# A minibinder for an Aquificota phosphoribosyltransferase

The target is a phosphoribosyltransferase from Aquificota, or possibly one domain of it: MFKDREEAGKLLAQALAPVIDYSARPIVLAIPRGGIPVAYQIAKTLKIPMSIVVVRKLGLPWNEEAGFGAVDPTGTAYYEESVLRFLSPEDVKKVLEKELKELKERERKFLPEGYPDLRGRQVIIVDDGVATGYTAIAAAQFAKKMGAKEVIVAVPVCPVDAKARIAPYVDKFICYYPVSSPHFAVGMFYQDFHQLTDEEALSYIRKAKEEGLFEPTSEAGTP

The starting design is a 64-residue minibinder: MSKLELFGLDDMSDDEIIEFFYEGLAASREFNRRYGKTASRRAKRAHNLFNINLIEAIREFADR

Backbone model:
Amino acid sequence: MFKDREEAGKLLAQALAPVIDYSARPIVLAIPRGGIPVAYQIAKTLKIPMSIVVVRKLGLPWNEEAGFGAVDPTGTAYYEESVLRFLSPEDVKKVLEKELKELKERERKFLPEGYPDLRGRQVIIVDDGVATGYTAIAAAQFAKKMGAKEVIVAVPVCPVDAKARIAPYVDKFICYYPVSSPHFAVGMFYQDFHQLTDEEALSYIRKAKEEGLFEPTSEAGTP
Amino acid sequence: MSKLELFGLDDMSDDEIIEFFYEGLAASREFNRRYGKTASRRAKRAHNLFNINLIEAIREFADR
Repeated sequence: MFKDREEAGKLLAQALAPVIDYSARPIVLAIPRGGIPVAYQIAKTLKIPMSIVVVRKLGLPWNEEAGFGAVDPTGTAYYEESVLRFLSPEDVKKVLEKELKELKERERKFLPEGYPDLRGRQVIIVDDGVATGYTAIAAAQFAKKMGAKEVIVAVPVCPVDAKARIAPYVDKFICYYPVSSPHFAVGMFYQDFHQLTDEEALSYIRKAKEEGLFEPTSEAGTP
Repeated sequence: MSKLELFGLDDMSDDEIIEFFYEGLAASREFNRRYGKTASRRAKRAHNLFNINLIEAIREFADR
């Protein structure tokens, strides 16, 4: 049981420490919004930079929570094929177009200076937890496409079966607290799991920038 | 309990299960169309759980 996302990030940093390769210019990428406080604590604790990776879950038009895939910043969709067969092509297209528009809006807000260069780097994808894994997979595939040397997905809490779903898409999967419950929701493992506002997320990003932890850096552009 | 067992599908033929998935998605879309704005918070939560469990049952079926 975590107090909040900051505590979860501190604990996850402990699990990450042994696998960080400082010679590979490691970087933490947060899946917004909930991953941002977690990533900030990891970056601060381990003294590595952070940034954001915007991915969006693809859910039923009438229920976003019932997901069948995700879309990455390049517009590539990753579908659960077994579910896709039951959906109309028109609904899938409509959801994809909507979510890609939302993705671009979120990028403009949280990542106005664009993505950092990931080529040759150890990339650690972080969220406040994982349930199905679609967004983590989309983020990992994006990092690989952008030239990452190694891609790790790391989360504070997950169902025990998440490893099998995510492992084919990453070099390592780290879950601090794997759970074998028939009923799983990430928020069940947090005392404080309030929905982060954009303003709260931006305040963490601003703090990271002020502390020299966020990439890309503004203006100077170099260490 | 598996999601196939939750829906009472574990004794049905593959064709019957597939038809259930199509019918369940259609019913859920129709529920949202008719009641999405007016349903109580409890009814919306139940509909949300139905959709999540239905998708999970589809995944379980595919893994058989």

The site combines loop and helix. The target's loops supply L60, W62, N63, E65, A66, G67 and E80, and its helices supply V83, R85, F86, D91 and Y134. The binder meets this surface with its second and third helices. Helix 2 runs from the target's F86 to its W62, while helix 3 lies against the target's N63, E65 and A66 and continues to V83, F86 and E80.

Every structure described here, and every rise, fall or tie in rank, is an estimate from computation and has not been measured. Each round makes one replacement in the incumbent, the best design so far, and is judged against it.

## 1. F21W

Replacing the binder's F21 with tryptophan gives a design that ranks far lower. The original phenylalanine, on helix 2, packs against the target's F86. With tryptophan there is no reliable model of the complex, so no new contacts can be described. The larger double ring may not fit the available space, though that is only an inference. The starting design remains the incumbent.

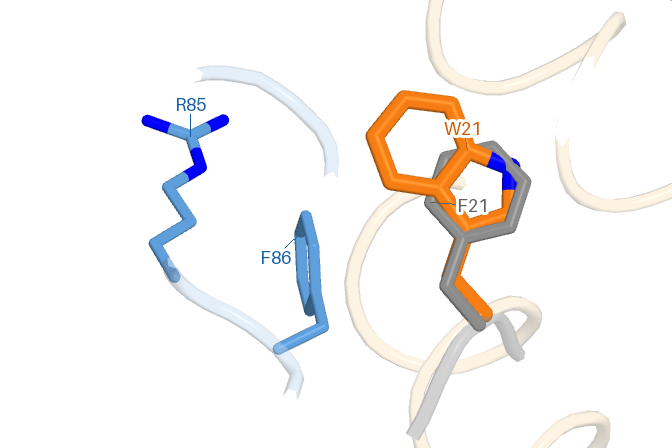
F21W beside the target's R85 and F86, with the old side chain in gray, the new one in orange and target residues in blue. Here and below, any dashes link polar atoms that lie close in one sampled model; the discussion ignores those that don't recur across predictions.

## 2. R29K

With lysine in place of R29 on helix 2, the design ranks higher. The arginine lies against the target's W62 and forms a salt bridge with its D91, and the lysine does both as well. Either side chain suits this spot, offering a hydrocarbon stem to the tryptophan ring and a positive tip to the aspartate. The contacts do not reveal why lysine is preferred. R29K is carried forward.

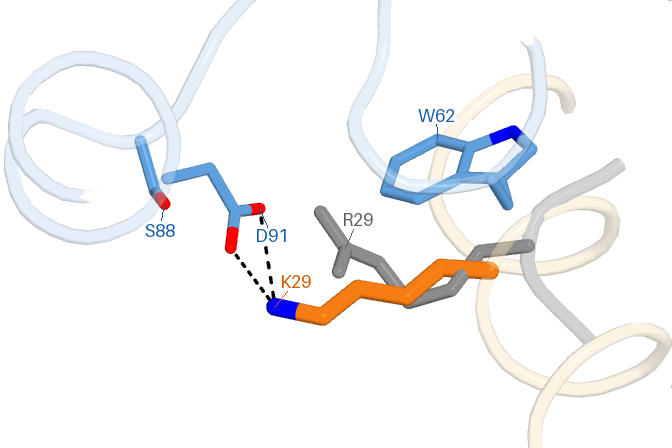
R29K with the target's W62, S88 and D91.

## 3. F21L

The F21L design ranks lower than the incumbent. Leucine still touches the target's F86, as phenylalanine does. Elsewhere, the binder's I55 gains packing on the target's L60 and its R59 gains a hydrogen bond to the target's Y134, while its S28 stops packing on W62.

Since both a larger aromatic and a smaller aliphatic residue lose ground, position 21 appears to depend on the particular size and flat shape of a phenyl ring. F21 stays.

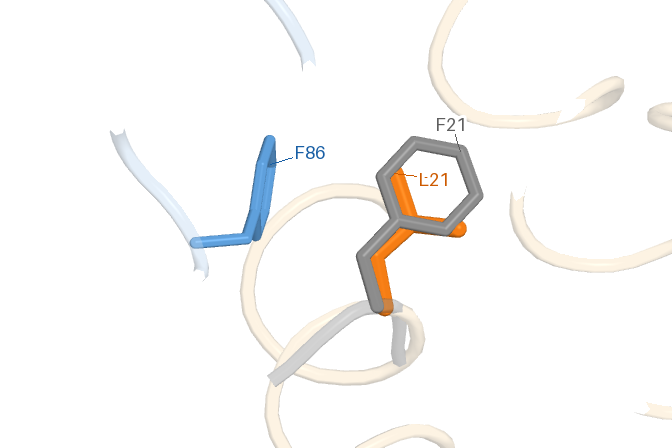
F21L next to the target's F86.

## 4. S28V

Valine at position 28 of helix 2 ranks lower than serine. The serine both packs on the target's W62 and hydrogen-bonds to it, whereas valine, having no hydroxyl, keeps only the packing. The binder also loses the hydrogen bond from its N48 backbone to the target's N63, and the packing of its N51 on the target's L60. The missing hydroxyl could matter, but so could the added bulk, which may disturb the fit against this loop. The serine is retained.

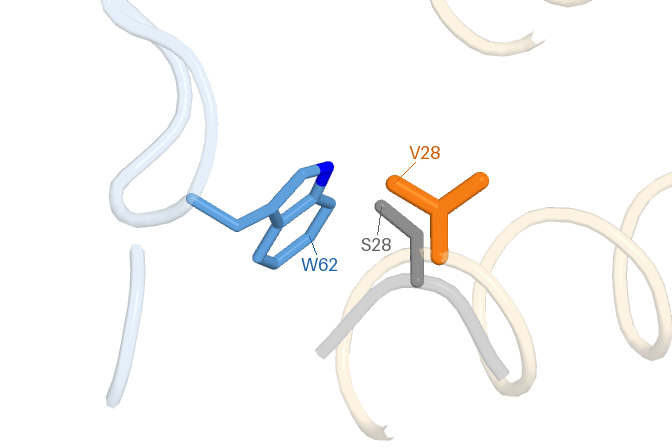
S28V next to the target's W62.

## 5. R59K

Exchanging R59 for lysine, near the end of helix 3, ranks higher. In the incumbent, the arginine hydrogen-bonds to the backbone of the target's G67 and meets its E80 through packing and a salt bridge. Lysine gives up that hydrogen bond and the salt bridge. It still packs on E80, and adds packing on the target's V83 and a hydrogen bond to its Y134.

The binder's I52 and I55 also come to rest on the target's A66 and L60, respectively, although the bond between the N48 backbone and the target's N63 disappears. The slimmer side chain may let helix 3 settle its hydrophobic face more closely, enough to outweigh the lost polar contacts. The incumbent now carries R29K/R59K.

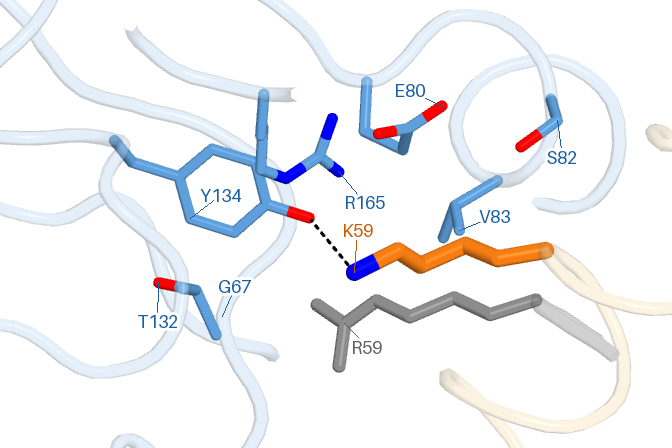
R59K among the target's G67, E80, S82, V83, T132, Y134 and R165.

## 6. N48H

N48H leaves the rank about where it was. On helix 3, the asparagine hydrogen-bonds to the target's N63 and packs on its E65. Histidine, which can also donate and accept hydrogen bonds, preserves both contacts and adds a bond from its backbone to N63. The binder's L25 also reaches the target's L60. These additions bring no clear benefit, and the two polar residues seem interchangeable here. The incumbent keeps N48.

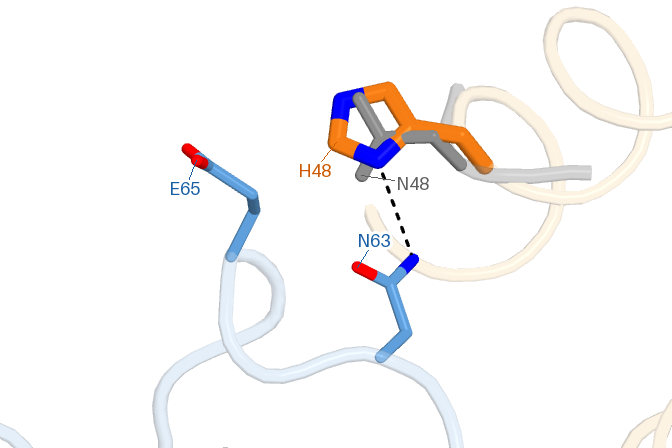
N48H with the target's N63 and E65.

## 7. L25A

Shortening L25 to alanine makes little difference to the rank. The leucine, in the middle of helix 2, touches the target's W62 and F86, while alanine reaches only W62. The binder's H47 gains packing on W62 and N63 and a hydrogen bond to N63, and its K59 loses hold of the target's V83 and Y134. Either these shifts offset one another or the leucine contributes little to begin with. The replacement is not adopted.

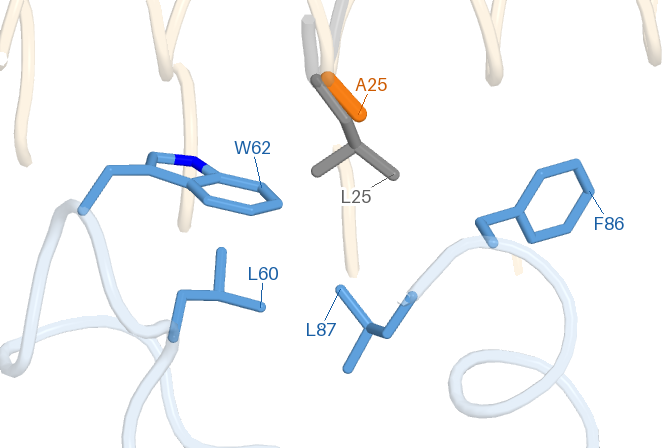
L25A with the target's L60, W62, F86 and L87.

## 8. N51M

Methionine at position 51 of helix 3 ranks about level with asparagine. The asparagine packs on the target's L60 and N63 and hydrogen-bonds to its W62. Methionine keeps the N63 packing and reaches A66, but gives up L60 and the hydrogen bond.

The binder's H47 again packs on and bonds to the target's N63, while its I18, I52 and I55 lose their packing on the target's F86, A66 and L60, respectively. The interface seems to rearrange around the flexible, nonpolar side chain with no net gain, which suggests that the bond to W62 is dispensable. N51 stays in the incumbent.

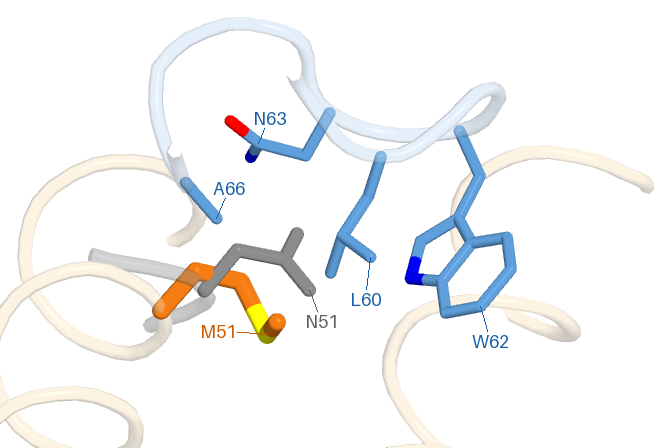
N51M with the target's L60, W62, N63 and A66.

## 9. E56D

The rank is essentially unchanged by E56D. Position 56 lies on helix 3, and neither the glutamate nor the shorter aspartate makes a lasting contact with the target. Shortening the side chain while keeping its charge therefore alters nothing evident at the interface. The incumbent stands.

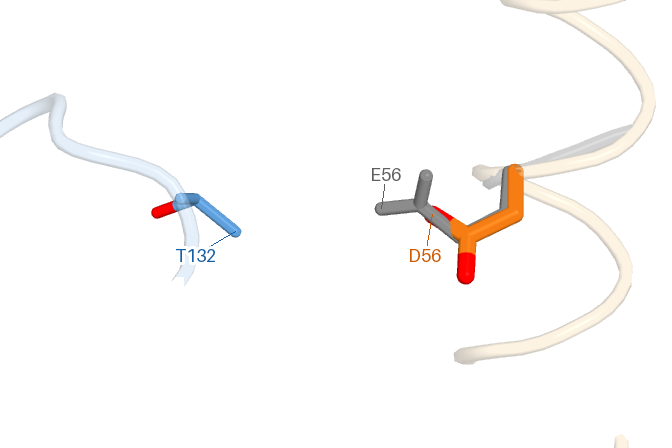
E56D with the target's T132.

## 10. I18V

Trimming I18 to valine yields a design that ranks much like the incumbent. Both side chains pack on the target's F86 from helix 2. Valine is branched and hydrophobic like isoleucine but has one carbon fewer, and that carbon is apparently unnecessary for this contact. I18 is kept.

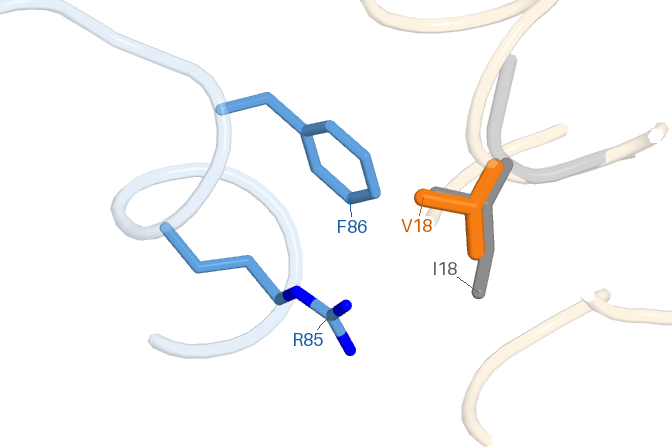
I18V beside the target's R85 and F86.

## 11. Y22F

Y22F ranks neither clearly higher nor clearly lower. In the starting design this helix 2 tyrosine hydrogen-bonds to the backbone of the target's R85, but in the incumbent it only packs on F86. Phenylalanine supplies the same packing, so the hydroxyl seems to add little at this stage. The replacement is not carried forward.

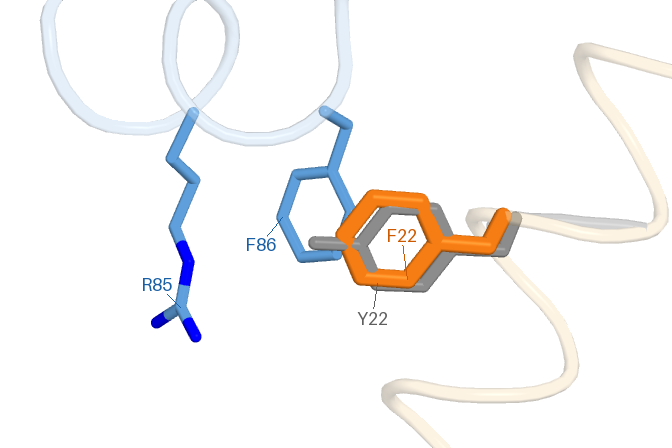
Y22F beside the target's R85 and F86.

## 12. S28Y

Tyrosine in place of S28 ranks far lower. The serine packs on and hydrogen-bonds to the target's W62, whereas the tyrosine design cannot be placed on the target with any confidence. Tyrosine has a hydroxyl too, but carries it at the far end of a large ring. Taken with the valine result, this suggests that there is little room beside W62 at this position. S28 remains.

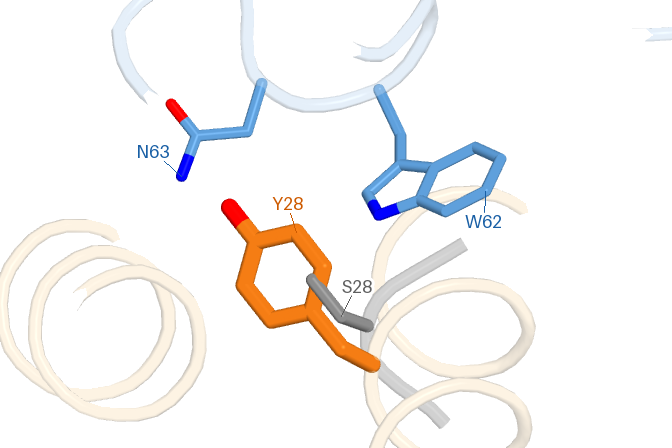
S28Y with the target's W62 and N63.

## 13. I58L

Swapping I58 for its isomer leucine ranks far lower. Both residues pack on the target's V83 and F86 from helix 3, but with leucine the neighboring binder residue K59 loses its packing on V83 and its hydrogen bond to the target's Y134.

Those losses alone do not explain so large a drop, since they also occur with L25A, where the rank holds. Isoleucine branches closer to the backbone than leucine, and that shape may be needed to fit the target's helix or to support the binder's own fold. The incumbent keeps I58.

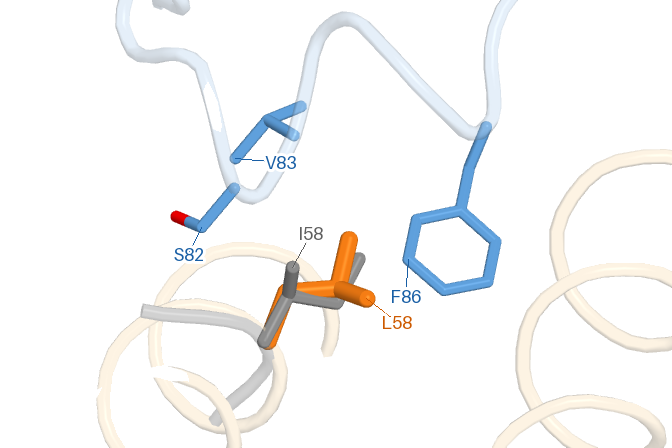
I58L with the target's S82, V83 and F86.

## 14. E56T

With threonine at position 56, the design ranks about the same. Like the glutamate it replaces, threonine has no persistent contact with the target. Removing the negative charge matters no more than shortening the side chain, as would be expected of a position that contributes little to the interface. E56 is left in place.

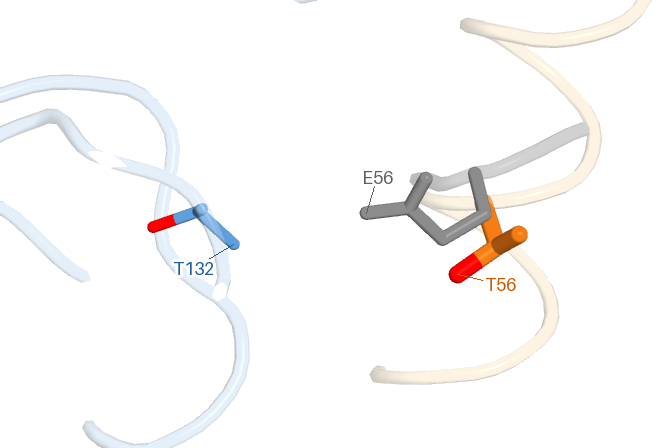
E56T with the target's T132.

## 15. L25F

The L25F design ranks higher. Where leucine touches the target's W62 and F86, phenylalanine keeps both and extends to L60, V83 and L87, linking the W62 loop to the hydrophobic face of the F86 helix. The binder's H47 gains packing on W62 and N63 and a hydrogen bond to N63, while its I52 loses the target's E65 and its K59 loses V83.

The same H47 contacts appear with L25A without lifting the rank, so the ring itself is the likelier cause. It plausibly fills a hydrophobic hollow that leucine and alanine both leave partly empty. This also shows why a tie after shortening a side chain need not mean that the position is unimportant. L25F joins R29K/R59K in the incumbent.

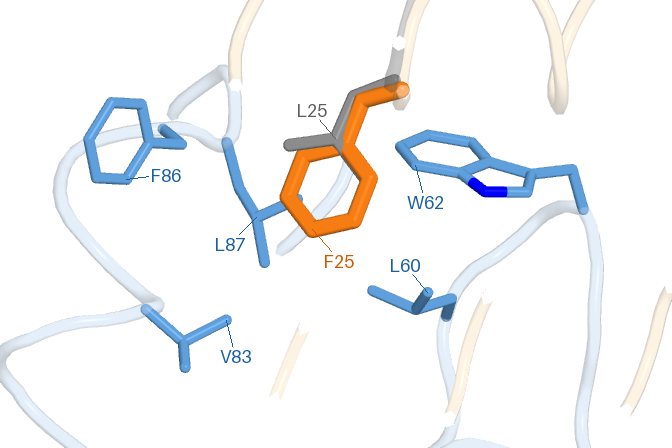
L25F among the target's L60, W62, V83, F86 and L87.

## 16. S28L

Leucine at position 28 ranks lower. In this incumbent the serine only grazes the target's W62, and leucine packs against it, so the added contact brings no advantage. Because the serine no longer makes its hydrogen bond, loss of that bond cannot account for every result here. Limited space is the inference that fits valine, leucine and tyrosine alike, with the largest faring worst. The serine stays.

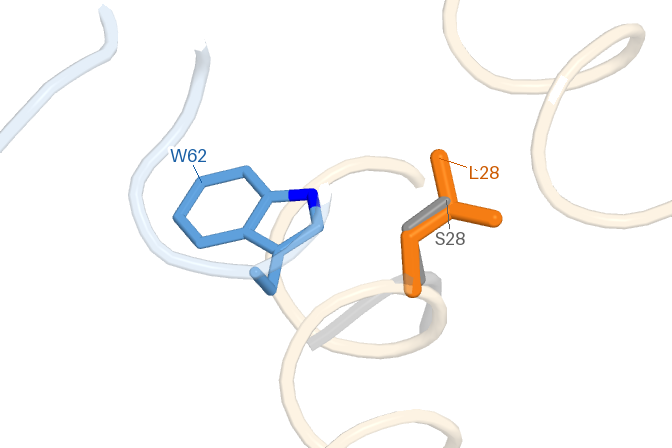
S28L next to the target's W62.

## 17. Y22R

Arginine in place of Y22 ranks roughly even with the incumbent. It packs on the target's F86 as tyrosine does, presumably through its long stem or flat tip, and the binder's H47 loses its packing on the target's W62. With phenylalanine also tolerated, position 22 seems to need neither a hydroxyl nor an aromatic ring. Y22 is retained.

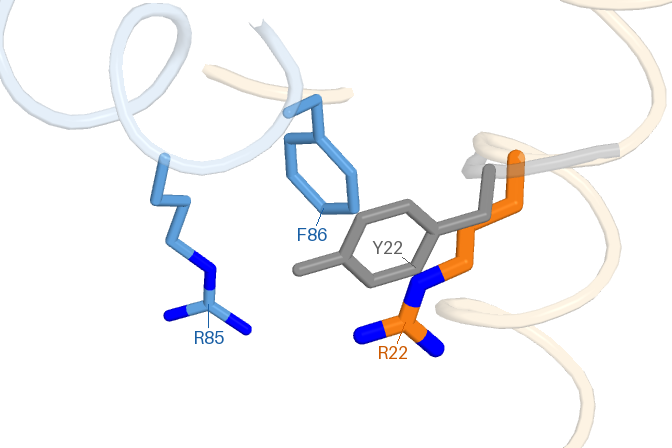
Y22R beside the target's R85 and F86.

## 18. I18V

Tried on the incumbent that now carries F25, I18V again produces no real change in rank. Isoleucine packs on the target's F86, and valine touches both F86 and R85. The extra contact makes no evident difference, supporting the view that either branched residue serves here. The incumbent is unchanged.

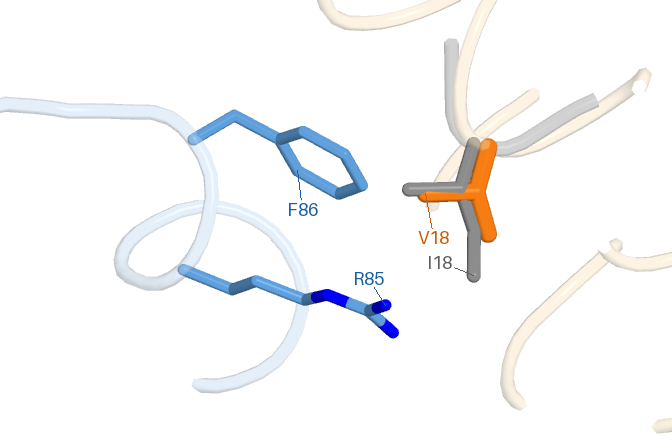
I18V with the target's R85 and F86.

## The best design

The best design overall carries L25F/R29K/R59K, ranks far higher than the starting design and has a confidently predicted interface.

Its sequence is: MSKLELFGLDDMSDDEIIEFFYEGFAASKEFNRRYGKTASRRAKRAHNLFNINLIEAIKEFADR

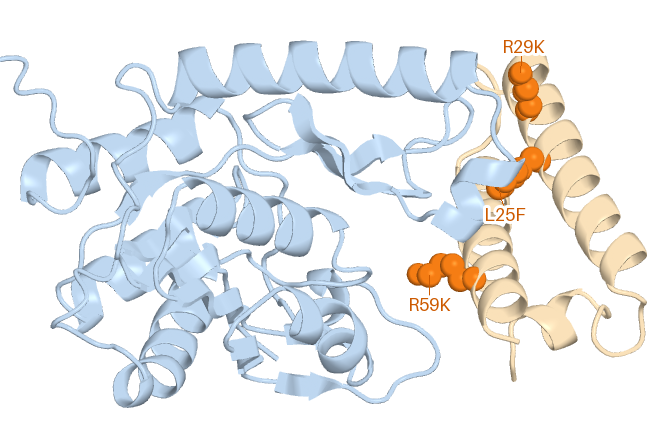
The whole final complex, with the target in pale blue, the binder in pale orange and the side chains that differ from the start as orange spheres.

## What this target wants from a binder

The predictions favor close-fitting coverage of the hydrophobic surface formed by the target's L60, W62, V83, F86 and L87. Phenylalanine at binder position 25 spans this surface, phenylalanine at 21 rests on F86, and isoleucine at 58 meets S82, V83 and F86. The binder's I52 and I55 add packing on the target's A66, with I55 also reaching L60 and V83, though neither position has been varied.

Around this center, lysine is favored over arginine at two binder positions: 29, where it lies on the target's W62 and pairs with D91, and 59, where it packs on E80. The binder's N32 also touches W62, and its H47, N48 and N51 provide hydrogen bonds to the loop holding W62 and N63. The predictions leave some freedom, accepting histidine at 48, methionine at 51, valine at 18, phenylalanine or arginine at 22, and aspartate or threonine at 56.

They argue against enlarging the serine at binder position 28, exchanging the phenylalanine at 21 for leucine or tryptophan, and putting leucine at 58. At these positions, the predictions appear to favor the right size and shape over simply touching the target.